A tryptophan on a helix near the N terminus was the landmark of this site, on a diadenosine hexaphosphate hydrolase from Rhodobacterales. The binder was a nanobody, numbered here sequentially along its chain.

Target sequence: MTEGLMKTWTDLVQPLLRRPRQLQVAAICYRDAPLGRQVLLITSRGTGRWIVPKGWPIDGLNAVEAALQEAWEEAGVKARVERAEPAGHFDYDKRHDEGYETPVEAHVFKVCIDRLEDSYPEAGERDRQWFTPEEAANRVQEPGLQAILRQM

Starting nanobody: QVQLVESGGGLVQAGASLRLSCAASGSIFTLRNAAIGWYRQAPGKQRELVAAIVLYDGATNYADSVKGRFTISRDRAKNMVYLQMNSLKPEDTAVYYCNFGLERRGKLTESWGQGTQVTVSS

In silico complex, binder last:
Amino acid sequence: MTEGLMKTWTDLVQPLLRRPRQLQVAAICYRDAPLGRQVLLITSRGTGRWIVPKGWPIDGLNAVEAALQEAWEEAGVKARVERAEPAGHFDYDKRHDEGYETPVEAHVFKVCIDRLEDSYPEAGERDRQWFTPEEAANRVQEPGLQAILRQM
Amino acid sequence: QVQLVESGGGLVQAGASLRLSCAASGSIFTLRNAAIGWYRQAPGKQRELVAAIVLYDGATNYADSVKGRFTISRDRAKNMVYLQMNSLKPEDTAVYYCNFGLERRGKLTESWGQGTQVTVSS
Repeated sequence: MTEGLMKTWTDLVQPLLRRPRQLQVAAICYRDAPLGRQVLLITSRGTGRWIVPKGWPIDGLNAVEAALQEAWEEAGVKARVERAEPAGHFDYDKRHDEGYETPVEAHVFKVCIDRLEDSYPEAGERDRQWFTPEEAANRVQEPGLQAILRQM
Repeated sequence: QVQLVESGGGLVQAGASLRLSCAASGSIFTLRNAAIGWYRQAPGKQRELVAAIVLYDGATNYADSVKGRFTISRDRAKNMVYLQMNSLKPEDTAVYYCNFGLERRGKLTESWGQGTQVTVSS
């Protein structure tokens, strides 16, 4: 029934659906304090919105190691790989300087931190702040990330 | 069973603009392998896709005959897709259909609107 219309779908739509999905890694860095668990958010450089540390895969590092490297560079987090656990994934649209967006799938790891350092690569370029899991979920924009945060 | 309702068609003079709207049912903008397309069918011709938008990320594509004149867009909050048609020509005269397509594991499932007539007079 739809085979005659598939030729036009094949020409204009399939190329868009079959674009490679860009993969990132992300870290939900947490600590357990006397009044309950807290998670760390940082501001994005461009828009200043609240996000978690995230970035591209790194040659020579596995996914957890790359996520912790991003947490160090962007937020000053020191944490041990053996304490990290997979926590799902979320999708978002990455806006490019040219104004178009591409789909990104971010694979999330949660980790109890050892400490925060005050001197780190992106210190002064981003704000960082502790929130309860529910408050953090209310601050981020991505529905998949909100769901992961509420499960912390 | 996505339901689609088109609006905005009519009779206009060459050079004019029209904006078509497609109201969709359900939460379709979270589906990753889905697109809405505007097809048109002129008398005696096959139905052709002229503009498409991927619902999840907003990527678009156009037939050569409409590039630079037509713009497809989405409004996720209103569950709407629009086709802005500028610099209309008599050859744009057709019935315009909104189509929702979902492709899973190589299988395309489609839903169609009833169509709206666009007539461009000289």

Every structure and change in binding described here was computed, and none was measured.

At the start, the target's W9 lay against the nanobody's A35 and L108, while the nanobody's CDR2 covered the target's L12, L16 and L17. Each trial altered the best design so far, called the parent. Swapped positions always belong to the nanobody.

## Trial 1: positions 33 and 56

The swaps were N to D at position 33 in CDR1 and Y to N at position 56 in CDR2. N33 had grazed the target's L17, and Y56 had rested on its D91. Predicted binding was essentially unchanged, so the parent stayed. D33 still grazed L17 and N56 brushed the target's R21, suggesting that neither position contributed much in this pose.

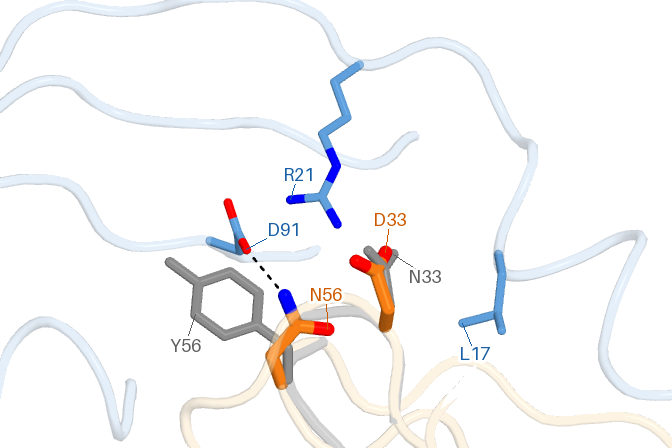
The swaps at 33 and 56 near target L17, R21 and D91, with old side chains gray, new ones orange and target residues blue. The close-ups each come from a single predicted structure, whose polar contacts are dashed; the text goes by what most predictions agree on, which may be fewer bonds.

## Trial 2: positions 33, 35 and 52

This trial combined N to W at position 33, A to I at position 35 in CDR1 and A to M at position 52 in CDR2. The old residues had met the target's L17, W9 and V13 respectively, only A35 closely. Predicted binding was weaker. The variant could not be placed reliably, leaving the cause unclear.

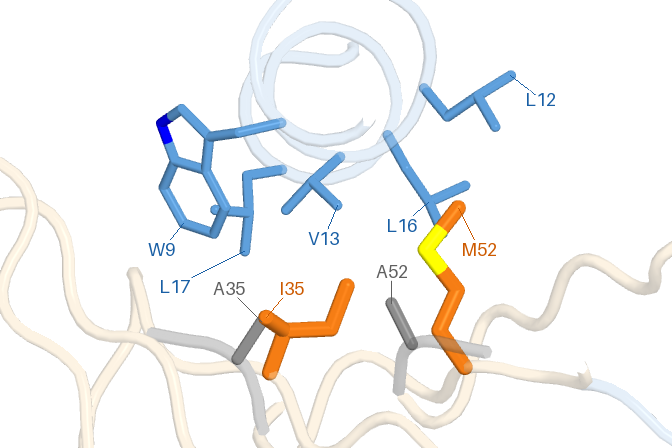
The swaps at 35 and 52 beside target W9, V13 and L16.

## Trial 3: positions 56 and 101

Y to K at position 56 came with G to V at position 101 in CDR3. Y56 had leaned on the target's D91, and G101 had skimmed W9. The pair weakened predicted binding and left the pose uncertain. Lysine near the target's R21 may have been repelled, or valine may have strained the loop.

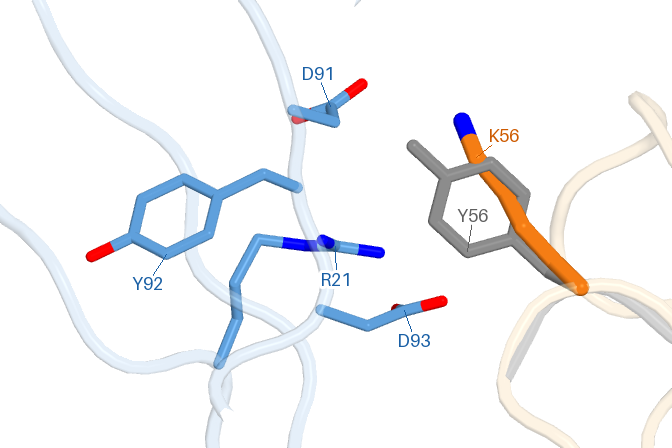
Y to K at position 56 near target R21 and D91.

## Trial 4: positions 35 and 60

The swaps were A to P at position 35, against the target's W9, and T to S at position 60, a CDR2 residue just reaching its L16. Binding was predicted to be weaker, with no dependable pose. Proline lacks a backbone NH and may have disturbed the nanobody's fold.

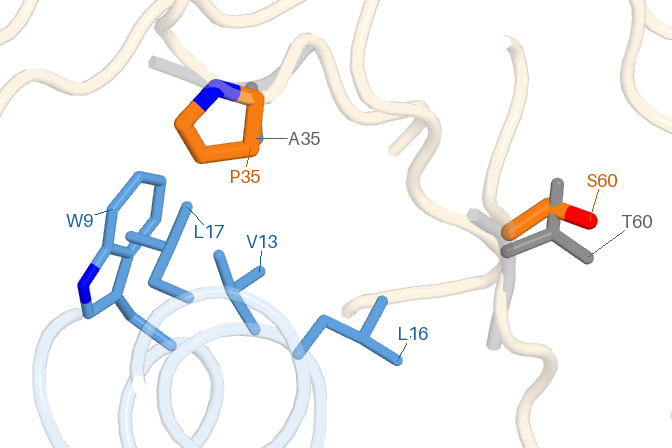
The swaps at 35 and 60 near target W9 and L16.

## Trial 5: position 108

L to S at position 108 replaced a CDR3 residue lying against the target's M6 and W9. Predicted binding weakened. Although the pose was uncertain, this lone swap suggested that a small polar group could not replace leucine's hydrophobic cover.

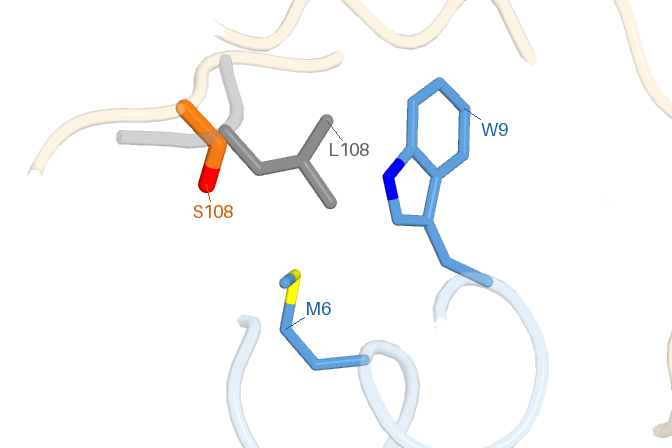
L to S at position 108 beside target M6 and W9.

## Trial 6: positions 32, 33 and 35

CDR1 received R to F at position 32, N to W at position 33 and A to I at position 35. R32 had formed salt bridges with the target's D91 and E105 but sat near the like charge of R21. N33 had grazed L17, and A35 had touched W9. Predicted binding was stronger, and this variant became the parent.

The pose shifted. F32 settled among the target's L23, V25, P57, N62, A63 and A66, its backbone hydrogen-bonding to R21. W33 covered the target's L17 and P57 to D59, while I35 met V13, L16 and L17. The nanobody's T30 and Y56 reached the target's A63, though its E103 lost hydrogen bonds to W9 and Q14. Burying nonpolar surface probably outweighed the lost polar contacts. W33 and I35 had also appeared in trial 2, so their value apparently depended on the accompanying swap.

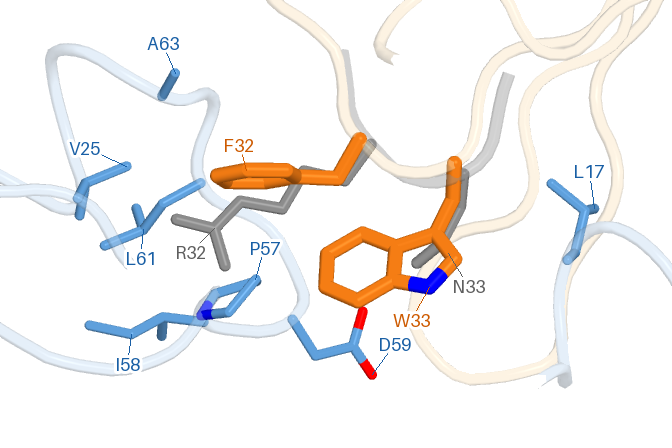
The swaps at 32 and 33 among target L17, V25, P57 and A63.

## Trial 7: positions 33 and 56

W to N at position 33 was paired with Y to A at position 56. W33 had covered the target's L17 and P57 to D59. Y56 had contacted L23 and A63 and hydrogen-bonded to H107. Predicted binding was far weaker, with no trustworthy pose. Losing both rings probably stripped away much buried surface.

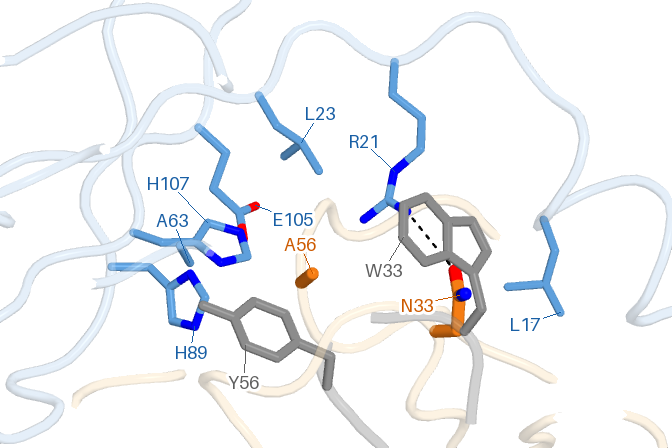
The swaps at 33 and 56 near target L17, L23 and H107.

## Trial 8: positions 103 and 105

CDR3 took E to I at position 103 and R to K at position 105. E103 had touched the target's L17 and formed a salt bridge with R18, while R105's backbone had hydrogen-bonded to the target's D59. The result was weaker predicted binding and an unresolved pose. Isoleucine could not keep the salt bridge, a plausible cost.

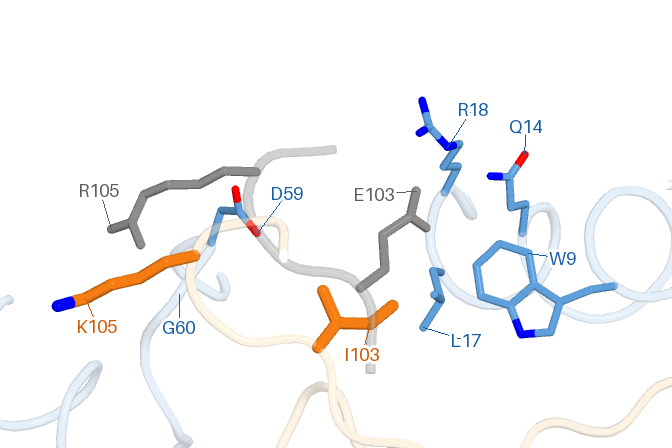
The swaps at 103 and 105 near target R18 and D59.

## Trial 9: positions 32 and 110

The swaps were F to V at position 32, in the pocket around the target's V25 and P57, and E to V at position 110, a CDR3 residue brushing its M1. Predicted binding became much weaker, and the placement was doubtful. Valine was probably too short for the pocket, though the other swap may have contributed.

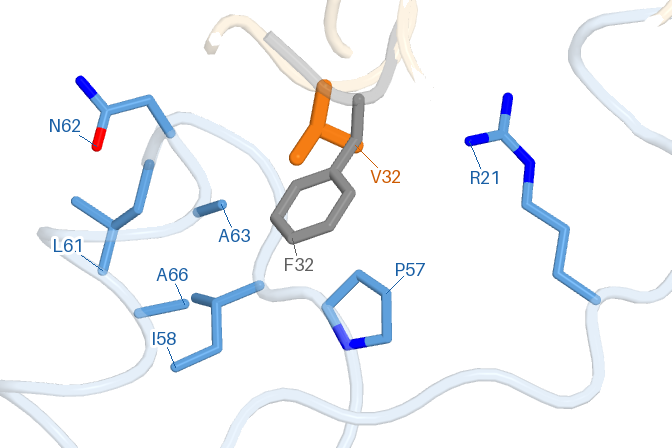
F to V at position 32 near target P57, N62 and A63.

## Trial 10: positions 30 and 35

T to N at position 30 in CDR1 accompanied I to V at position 35. T30 had shared a backbone hydrogen bond with the target's A63, and I35 had met V13, L16 and L17. The pair strengthened predicted binding and was carried forward. N30 kept the bond and added contact with the target's N62, while V35 retained V13 and L17. The new contact may have helped, but neither swap was tested alone.

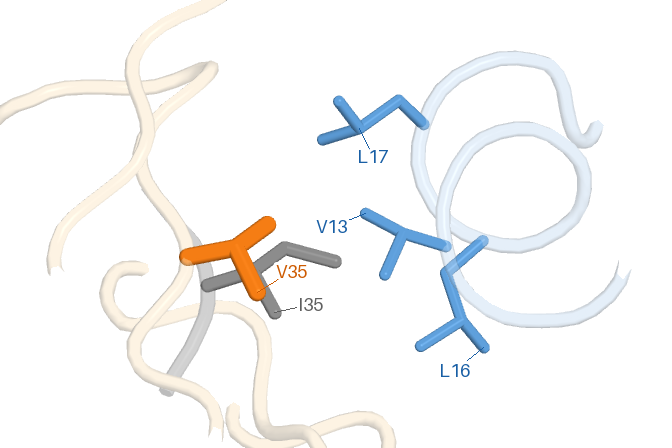
I to V at position 35 beside target V13, L16 and L17.

## Trial 11: positions 56 and 108

Y to E at position 56 came with L to P at position 108. Y56 had engaged the target's L23, A63 and H107, and L108 its M1 and W9. Binding was predicted to be far weaker, in an uncertain pose. A charge beside nonpolar residues and a proline constraining CDR3 were both possible causes.

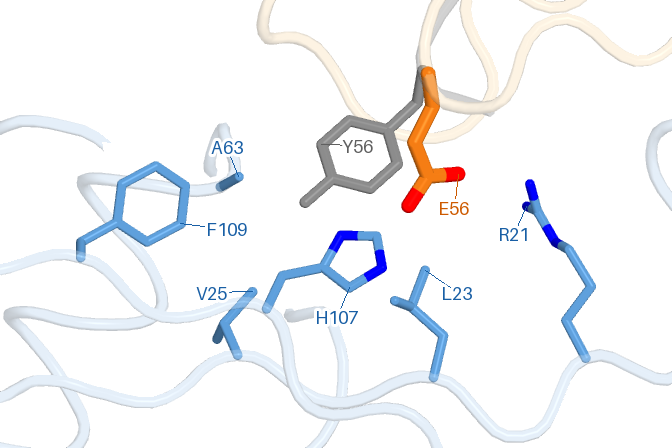
Y to E at position 56 near target L23, A63 and H107.

## Trial 12: position 52

A to M at position 52 lengthened a side chain that had scarcely reached the target's V13 and L16. Stronger predicted binding made this the new parent. M52 pressed against both residues, probably filling a hydrophobic gap. The nanobody's A59 gained contact with L16, while its N61 lost that contact and a hydrogen bond to L12. The same swap had been part of trial 2, with different neighbors and before the pose shifted.

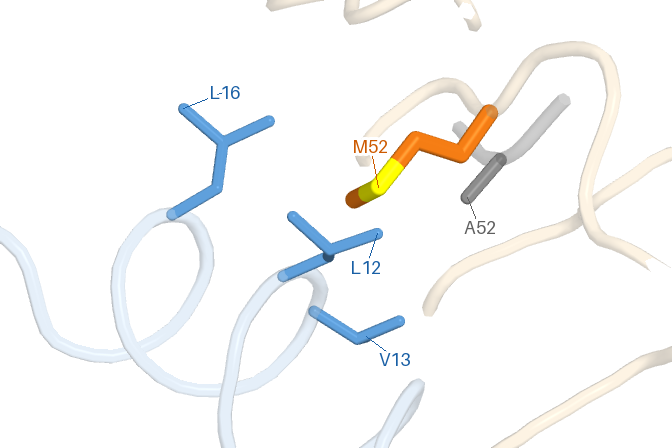
A to M at position 52 beside target L12, V13 and L16.

## Trial 13: positions 34 and 110

The swaps were A to L at position 34, a CDR1 residue skimming the target's L17, and E to L at position 110, which had rested on its M1. Predicted binding was much weaker. No reliable pose emerged, and the old contacts did not explain the loss.

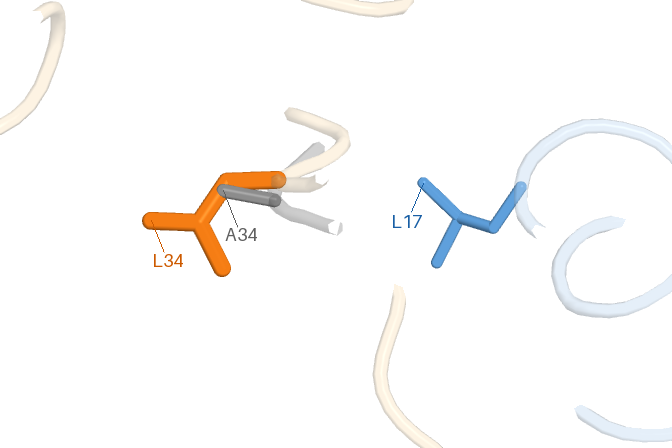
A to L at position 34 beside target L17.

## Trial 14: positions 32 and 105

F to N at position 32 was combined with R to E at position 105. F32 had filled the pocket by the target's V25, and R105's backbone had bonded to the target's D59. The variant had far weaker predicted binding and no settled pose. Asparagine probably suited the nonpolar pocket poorly, and glutamate may have repelled D59.

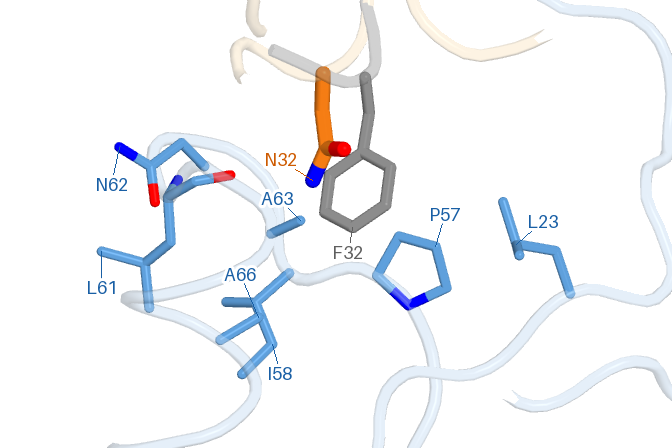
F to N at position 32 among target L23, P57 and A63.

## Trial 15: positions 35 and 108

This trial made V to M at position 35 and L to I at position 108. V35 had touched the target's W9, V13 and L17, and L108 its W9. Predicted binding grew stronger, and both swaps were kept. M35 lay against W9 and V13, and I108 against M6 and W9. The nanobody's W33 and E103 gained contacts with the target's R18, and its Y39 reached T8. Together the swaps may have seated the helix more snugly.

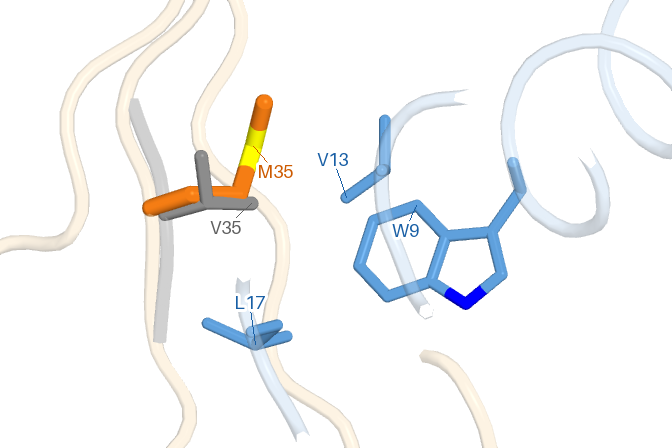
V to M at position 35 beside target W9, V13 and L17.

## Trial 16: positions 30 and 105

The swaps were N to Y at position 30 and R to Y at position 105. Their backbones had bonded to the target's A63 and D59 respectively, and R105 had also touched G60. Predicted binding was far weaker. Both bonds survived, and Y30 added the target's N62 and F109, while F32 lost A66. These contacts hardly explained so large a drop, though removing a positive charge near D59 may have mattered.

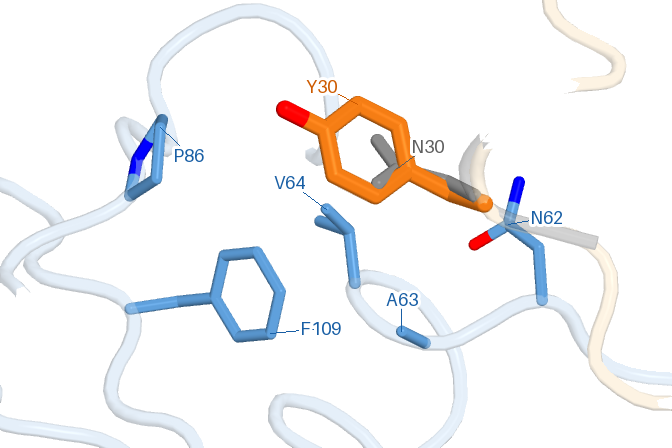
N to Y at position 30 near target N62, A63 and F109.

## Trial 17: positions 32, 105 and 108

F to I at position 32, R to H at position 105 and I to K at position 108 came together. The old residues had met the target's V25 pocket, D59 and G60, and M6 and W9, respectively. Much weaker binding was predicted, without a firm pose. Isoleucine may have underfilled the pocket, and lysine brought charge to a nonpolar patch.

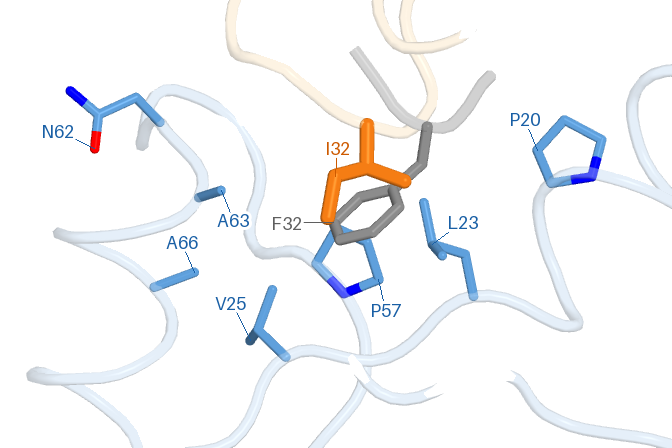
F to I at position 32 among target L23, V25 and P57.

## Trial 18: positions 57 and 108

D to S at position 57 in CDR2 joined I to W at position 108. D57 had formed salt bridges with the target's R19 and R21, and I108 had covered M6 and W9. Predicted binding was far weaker and the pose unclear. Serine gave up the charge pairing, and tryptophan may have crowded the helix.

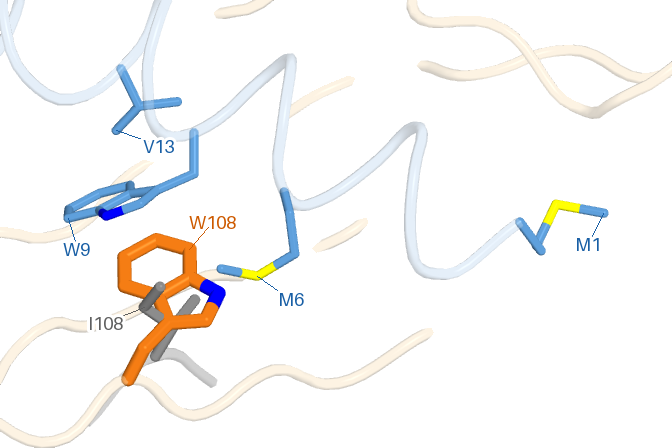
I to W at position 108 beside target M6 and W9.

## What the target wanted

The best design came from trial 15, with a confidently modelled interface and far stronger predicted binding than the start. It carried the new residues N30, F32, W33, M35, M52 and I108.

Final nanobody: QVQLVESGGGLVQAGASLRLSCAASGSIFNLFWAMIGWYRQAPGKQRELVAMIVLYDGATNYADSVKGRFTISRDRAKNMVYLQMNSLKPEDTAVYYCNFGLERRGKITESWGQGTQVTVSS

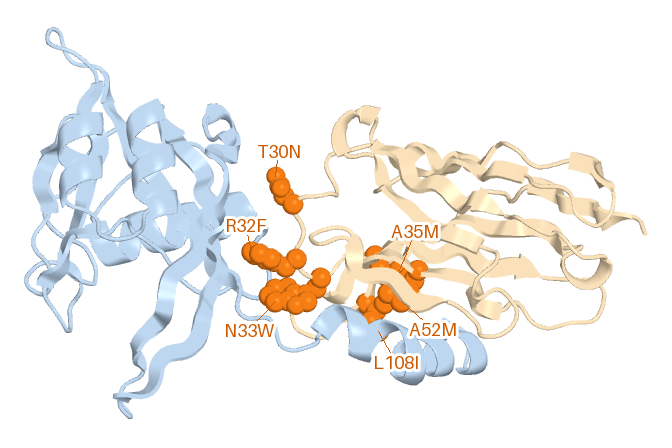
The final complex, target pale blue and nanobody pale orange, with changed side chains as orange spheres.

The predictions favored aromatic side chains at nanobody positions 32, 33 and 56: phenylalanine in the pocket by the target's V25, tryptophan between L17 and P57, and tyrosine beside H107. Along the target's helical face from M6 to L16, they favored medium hydrophobic residues at 35, 52 and 108. Around this core, the nanobody's acidic D57 and E103 paired with target arginines, while the backbones of N30 and R105 bonded to the target's A63 and D59.

They disfavored variants that lost those rings or salt bridges, replaced R105 or E110, enlarged A34, put tyrosine at 30 or proline at 35, or put polar residues, proline or tryptophan at 108. Most of these warnings came from combined swaps with uncertain poses, so they applied more firmly to the combinations than to any single residue.